The target is a carrier domain-containing protein from Hyphomicrobiales.

Target sequence: MSTNLPDDDAWPSSVEPELVARLVDLIAREGMLDRAAMKPAATLDELDFDSLEAVMVINGIEQAFDIEIGSELRWGEARNLGELVALLADSVKRATPALQS

Starting nanobody (VHH) sequence, numbered sequentially along the chain: EVQLVESGGRLVRTGGSLRLSCAASGFTSSVSYVGWFRQAPGKEREVVAAIKLSTGSTWHADSVKGRFTISRDNAKNTVYLQMNSLKPEDTAVYYCAAFSFGPEDYILLVYWGQGTQVTVSS

Predicted complex (target, then binder):
Amino acid sequence: MSTNLPDDDAWPSSVEPELVARLVDLIAREGMLDRAAMKPAATLDELDFDSLEAVMVINGIEQAFDIEIGSELRWGEARNLGELVALLADSVKRATPALQS
Amino acid sequence: EVQLVESGGRLVRTGGSLRLSCAASGFTSSVSYVGWFRQAPGKEREVVAAIKLSTGSTWHADSVKGRFTISRDNAKNTVYLQMNSLKPEDTAVYYCAAFSFGPEDYILLVYWGQGTQVTVSS
């Protein structure tokens, strides 16, 4: 069994592409980020992503998925935007029983 | 310790105006923003407006742009929300909140006031 290595320019393959697309769009829109700068390898510092953007992204996700995600999200565990998408996808799946399978 | 005390919520008519105040104390370290959130019955809490403490830059949600204005009085350590042209849809409990990323793992830190009720009648 071969191990797939992450691609620096690829969004996480462990997340369904449709969920990735929704999360990227929400992050860009709610965080008011420059979409040209939103590459999987981009760091939160490079994107000027601060606590206001985080609050707005959380609120946007909660409204879009009709869920509550926990306040214990550890944003620093994500080294870049691709990992942030994976972190947020995990939170959405844990909060949405239909997506947990 | 961060403490936030809201005041000013009351019943007003559609089209009226109201000013909310948030007296803040205990800002000894990493608070980046002070803002106003609201939660209407049966709806999720939403960010209404925020001000960045280091720069004074402000942000307003699209639903309130042109009607609500956040401001700060540094001498009194007080943040205000001026609400004009009020609509029944603005009826909610309004919370003052202070927030930032914490120093470890960028956990989002949010300190809440107890809330003040704003009711806009038809």

All structures and binding outcomes here are computed predictions, not experimental measurements.

What does F99W, in the binder's CDR3, do to the starting design?

Prediction: The mutant is predicted to bind better. F99 lies against target S51, L52 and V55. Tryptophan gives up L52, keeps S51 and V55, and adds a hydrogen bond to the backbone of S51. Its ring carries an NH donor that phenylalanine lacks, which probably lets it anchor to this helix while still covering nonpolar surface. The mutant becomes the parent, the design on which further mutations are made and against which they are judged.

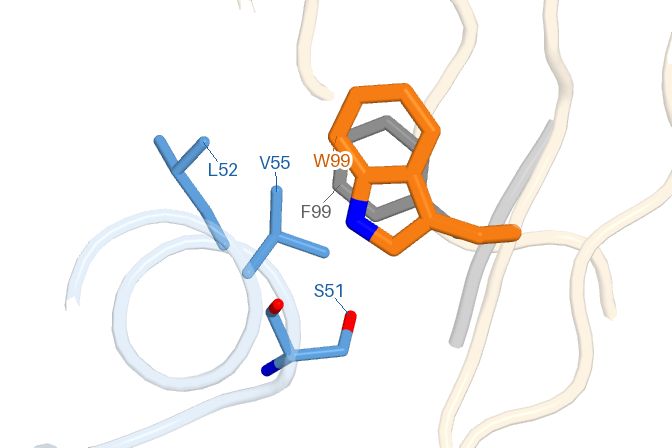
F99W beside target S51, L52 and V55, with the old side chain in gray, the new one in orange and target residues in blue. Only one of the repeated predictions is pictured each time, with dashes for its possible hydrogen bonds; the discussion ignores those that don't recur across predictions.

How does the neighboring CDR3 mutation S100G fare?

Prediction: The calculation favors it, and G100 is carried forward. Both serine and glycine only graze target S51, but elsewhere binder R45 gains a backbone hydrogen bond with target N59, and binder L108 settles against target A54. Glycine allows backbone angles that other residues resist, so it may help the loop seat its neighbors.

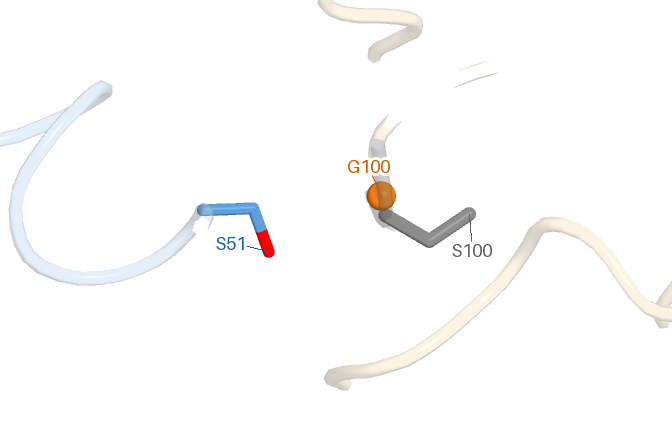
S100G with target S51.

What happens with W99S, which puts a small polar side chain in CDR3?

Prediction: Predicted affinity decreases sharply, so the parent keeps W99. Serine still touches target S51 and hydrogen-bonds to it, but does not reach V55. Binder Y33 loses its hydrogen bond to target D50, and binder W59 parts from target L52 and M56. New contacts from binder S32 to target S51 and from binder A50 to target L52 do not compensate. Position 99 seems to need aromatic bulk, since a hydrogen bond alone falls short.

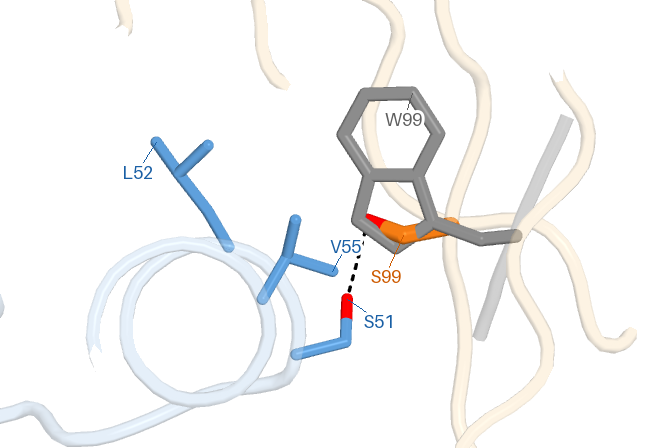
W99S with target S51, L52 and V55.

What is the effect of K52N in the binder's CDR2?

Prediction: Predicted binding is essentially unchanged, and K52 stays. Lysine forms a salt bridge with target D50, whereas the shorter, neutral asparagine hardly reaches it. The bridge apparently adds little, perhaps because the attraction is offset by the cost of drawing both charges away from water.

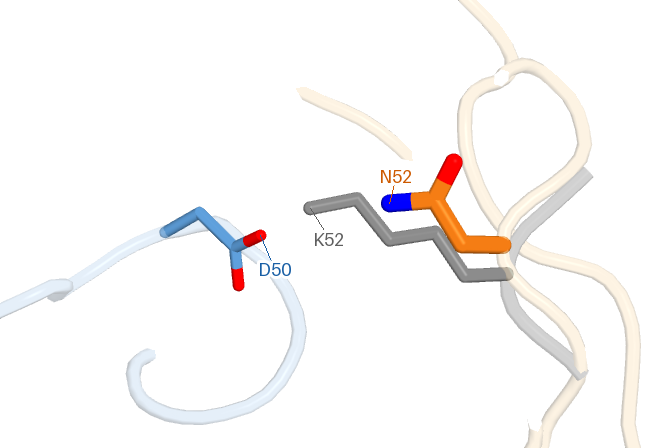
K52N with target D50.

How does the binder respond to F101A in CDR3?

Prediction: The mutant is a poorer predicted binder and is set aside. F101 fits among target D50, S51, A54 and W75, while alanine retains only W75. Binder D105 also loses its packing and salt bridge with target R74 and its backbone pairing with W75, although binder Y106 and L108 pick up target E77 and I58, respectively. The phenyl ring probably fills a space that a methyl group cannot.

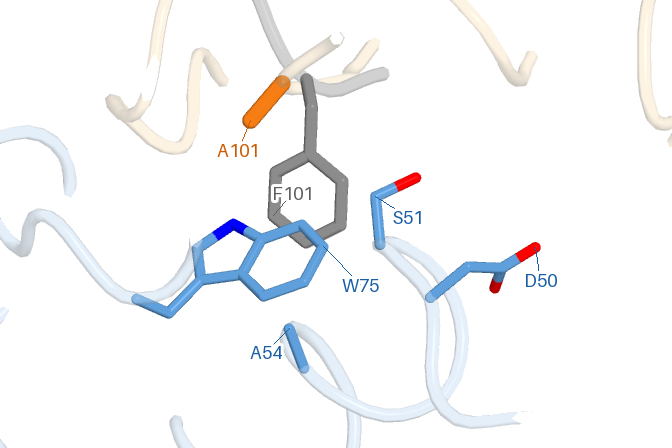
F101A with target D50, S51, A54 and W75.

What follows when G100N gives this CDR3 position an amide side chain?

Prediction: The mutation is computed to be unfavorable, and G100 remains. Asparagine, like glycine, only brushes target S51. The contacts that arrived with glycine, binder R45 to target N59 and binder L108 to target A54, disappear, while binder S32 bonds to target S51 and binder V47 meets target V55. Serine and asparagine both trail glycine, suggesting that backbone freedom matters more here than a polar side chain.

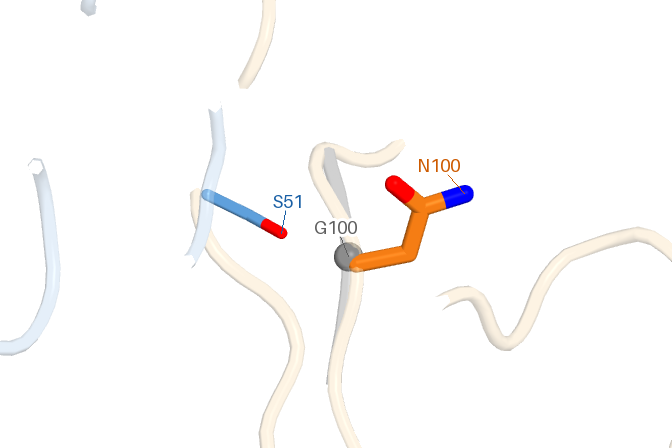
G100N with target S51.

What does V110L, near the end of CDR3, do?

Prediction: The calculation finds little difference, so V110 is retained. Valine makes only glancing contact with target V55, and leucine has no lasting contact at all, as befits a peripheral position. Binder R45 loses its backbone hydrogen bond with target N59, and binder L108 leaves target A54. Those contacts alone are therefore unlikely to explain the results at position 100.

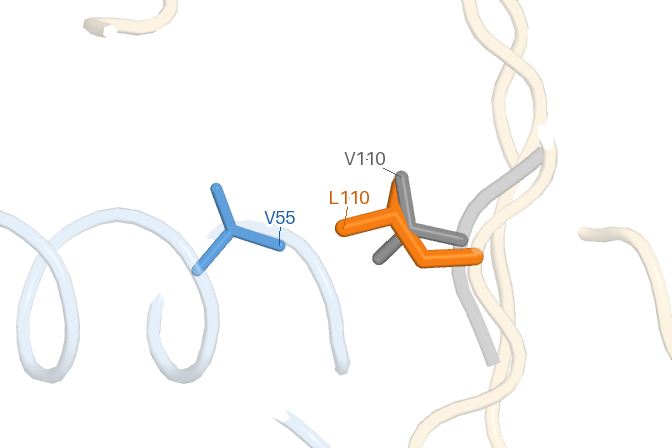
V110L with target V55.

How does G102T in CDR3 compare with the parent?

Prediction: Predicted affinity increases, and this mutant becomes the parent. Neither residue holds a contact with the target. Yet in the binder's framework, R45 gains a hydrogen bond to target N59, a salt bridge with E62 and a backbone hydrogen bond with Q63. Binder D105 meanwhile loses its packing against target R74 and its backbone pairing with W75. The branched threonine may restrict the loop and shift how the binder sits, though no direct contact explains the gain.

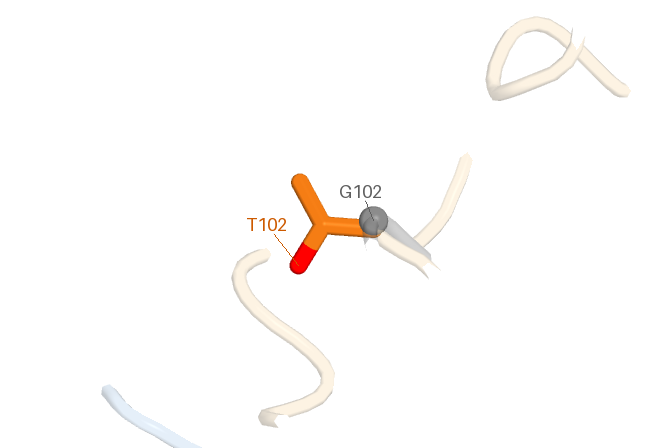
G102T, with no target residue near enough to be drawn.

What comes of L108M, an exchange of hydrophobic side chains in CDR3?

Prediction: The calculation strongly disfavors it, and L108 stays. Both residues rest on target A54 and V55, so the local contacts do not account for the drop. Farther away, binder R45 loses its newly gained bonds to target N59, E62 and Q63. Compact, branched leucine may brace the binder against this helix in a way that the more flexible methionine does not.

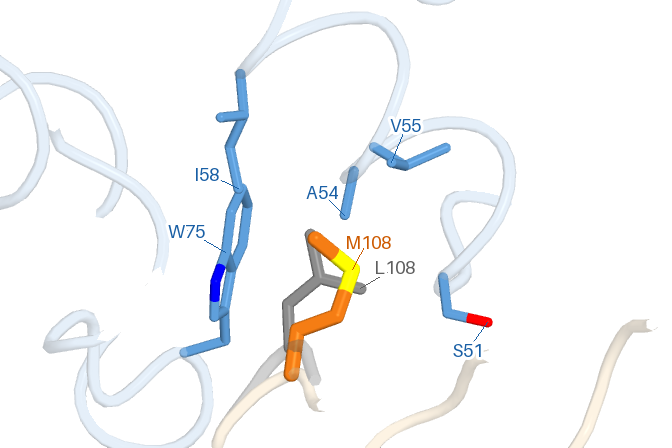
L108M with target S51, A54, V55, I58 and W75.

How does I107T, one position earlier in CDR3, fare?

Prediction: This mutant is predicted to bind far worse and is not kept. Isoleucine lies against target R74, while threonine only skims L73 and R74. Binder R45 again loses bonds to target N59, E62 and Q63, and binder E44 ends up against target E62 and near D66, bringing negative charges together. Arginine has a nonpolar stem, which the larger, hydrophobic isoleucine probably covers better.

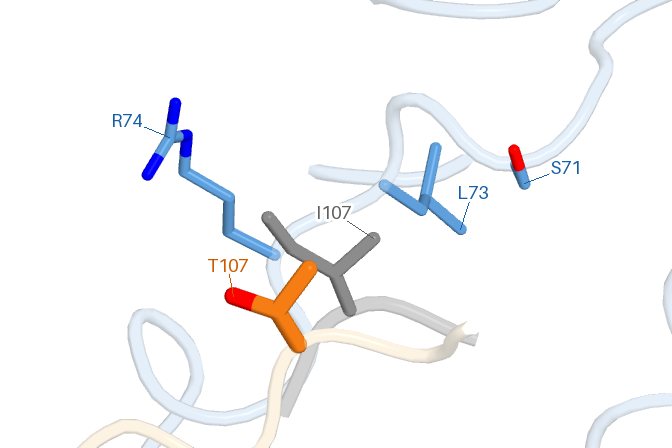
I107T with target S71, L73 and R74.

What happens when S32Y places an aromatic ring in CDR1?

Prediction: Predicted affinity decreases, so the parent keeps S32. Despite its size, tyrosine makes the same marginal contact with target S51 as serine, and binder R45 loses its backbone hydrogen bond with target N59. The ring seems to add bulk without useful packing, though the contacts give no firm explanation.

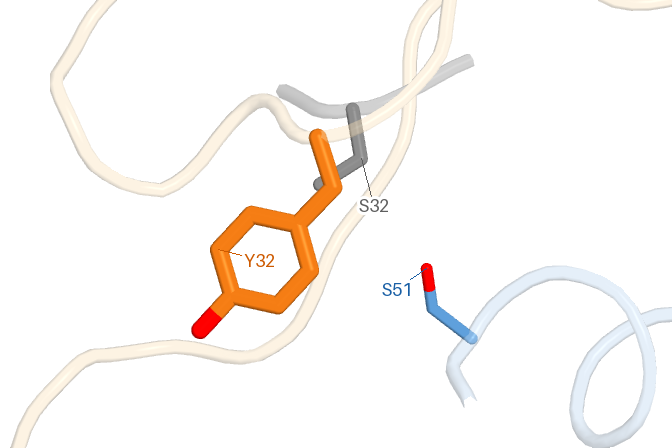
S32Y with target S51.

What is the effect of F101H, which swaps one CDR3 ring for another?

Prediction: The result is a much poorer predicted binder, and F101 is retained. Histidine keeps target W75 but lets go of D50, S51 and A54, and binder R45 loses bonds to target N59, E62 and Q63. A ring alone is evidently not enough. Histidine is smaller and more polar than phenylalanine, and its nitrogens may be costly to bury here.

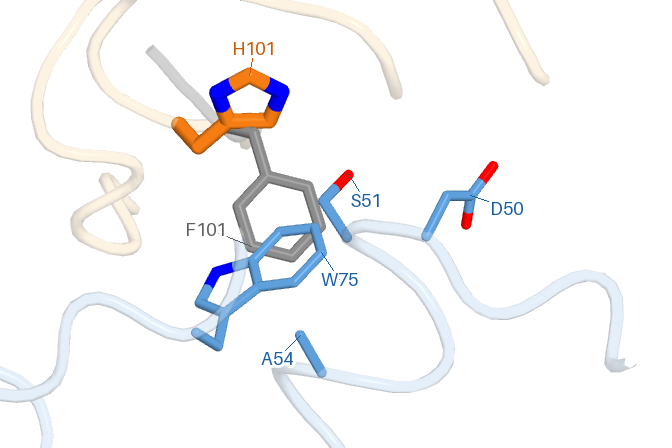
F101H with target D50, S51, A54 and W75.

How does a positive charge at the same position, F101R, fare?

Prediction: It is computed to be highly unfavorable and is dropped. Whereas F101 nestles among target D50, S51, A54 and W75, the arginine mutant cannot be placed reliably on the target, so its contacts are unknown. Together with alanine and histidine, it suggests that this site calls for a large nonpolar side chain, even with the acidic D50 close by.

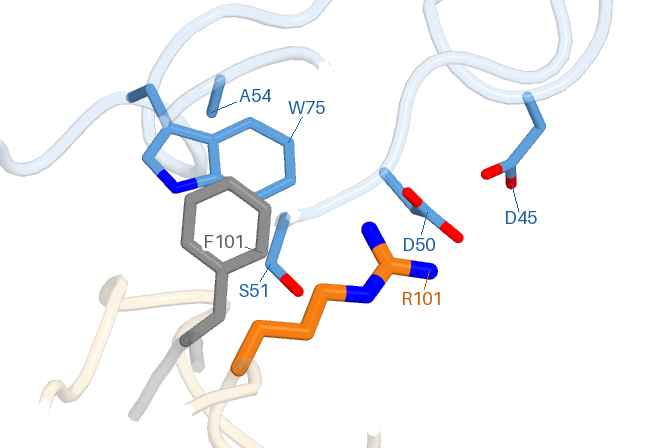
F101R with target D45, D50, S51, A54 and W75.

What does W99F do now that CDR3 also carries G100 and T102?

Prediction: The reversion is disfavored by the calculation, and W99 stays. Phenylalanine touches target S51 and V55 and regains L52, but cannot hydrogen-bond to the S51 backbone. Binder R45 also loses bonds to target N59, E62 and Q63. Tryptophan leads in both backgrounds, which supports the idea that a large ring with a donor suits this spot.

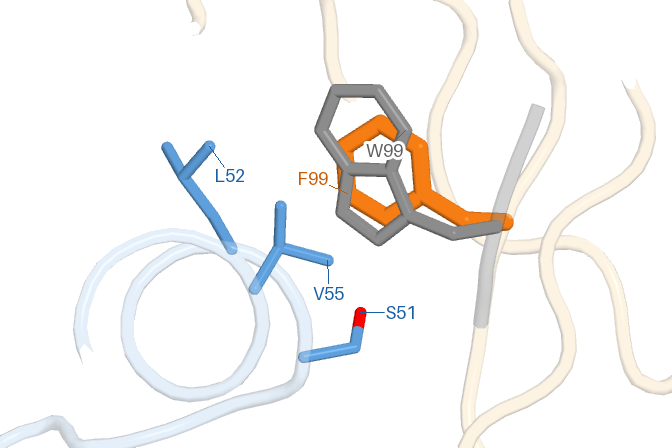
W99F with target S51, L52 and V55.

What follows from Y33F, which removes a hydroxyl group in CDR1?

Prediction: The mutant is predicted to bind worse, so Y33 remains. Either ring sits against target D50 and L52, but only tyrosine hydrogen-bonds to D50. Binder R45 also loses its bonds to target N59 and E62. With the local packing preserved, the hydroxyl is the likely source of tyrosine's advantage.

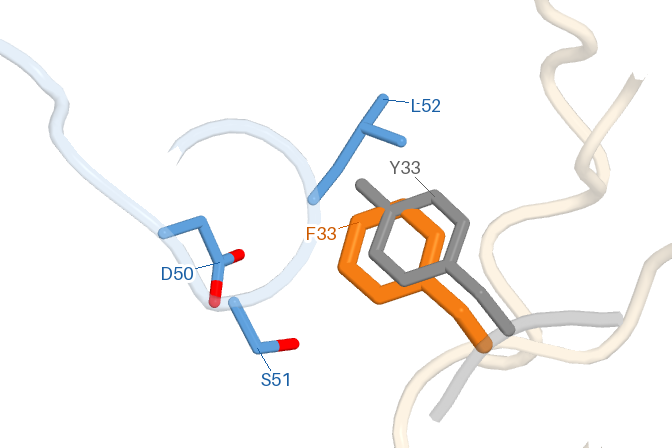
Y33F with target D50, S51 and L52.

How does the binder respond to Y33K at the same CDR1 position?

Prediction: Predicted affinity decreases steeply, and the parent is unchanged. No dependable binding arrangement emerges for this mutant. Lysine could in principle pair with target D50, but it probably cannot replace a ring that both covers target L52 and holds a hydroxyl toward D50.

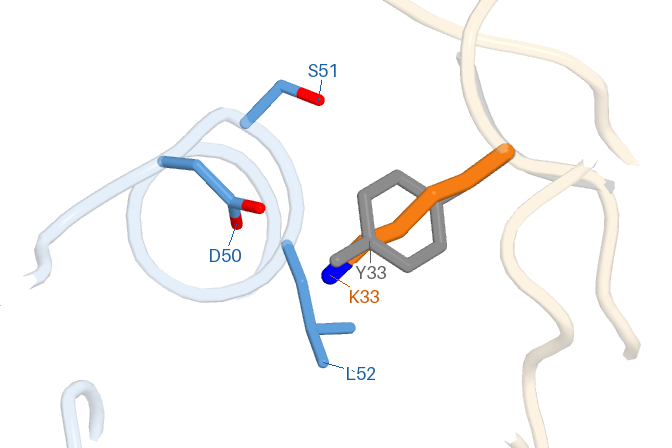
Y33K, laid onto the parent's pose, with target D50, S51 and L52.

The best design overall is F99W/S100G/G102T. It is predicted to bind far better than the start, and its interface is modelled with moderate confidence.

Final sequence: EVQLVESGGRLVRTGGSLRLSCAASGFTSSVSYVGWFRQAPGKEREVVAAIKLSTGSTWHADSVKGRFTISRDNAKNTVYLQMNSLKPEDTAVYYCAAWGFTPEDYILLVYWGQGTQVTVSS

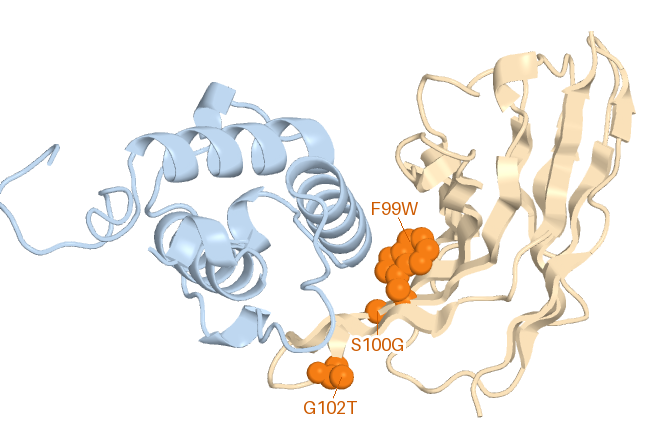
The whole final complex, with the target in pale blue, the binder in pale orange and the side chains that differ from the start as orange spheres.

Against this target, the predictions favor aromatic and hydrophobic side chains gathered around target D50 to V55, secured by hydrogen bonds. On the binder, they favor tyrosine at 33 to bond to target D50, tryptophan at 99 to bond to the target S51 backbone, and phenylalanine at 101 to span from that stretch to target W75. Branched hydrophobic residues do best at 107 and 108, with isoleucine against target R74 and leucine against target A54 and V55. Glycine at 100 and threonine at 102 are favored with little or no contact, probably through the shape of CDR3.

Bonds from binder R45 to target N59, E62 and Q63 often weaken or vanish in poorer predicted binders, and binder W59 covers target M32, L52 and M56, though neither position is tested by mutation. Binder positions 52 and 110 tolerate asparagine and leucine, respectively. The predictions argue against shrinking the rings at 99 and 101, removing the hydroxyl at 33, placing a positive charge at 33 or 101, making 101 or 107 more polar, using methionine at 108, and adding bulk at 32 or 100.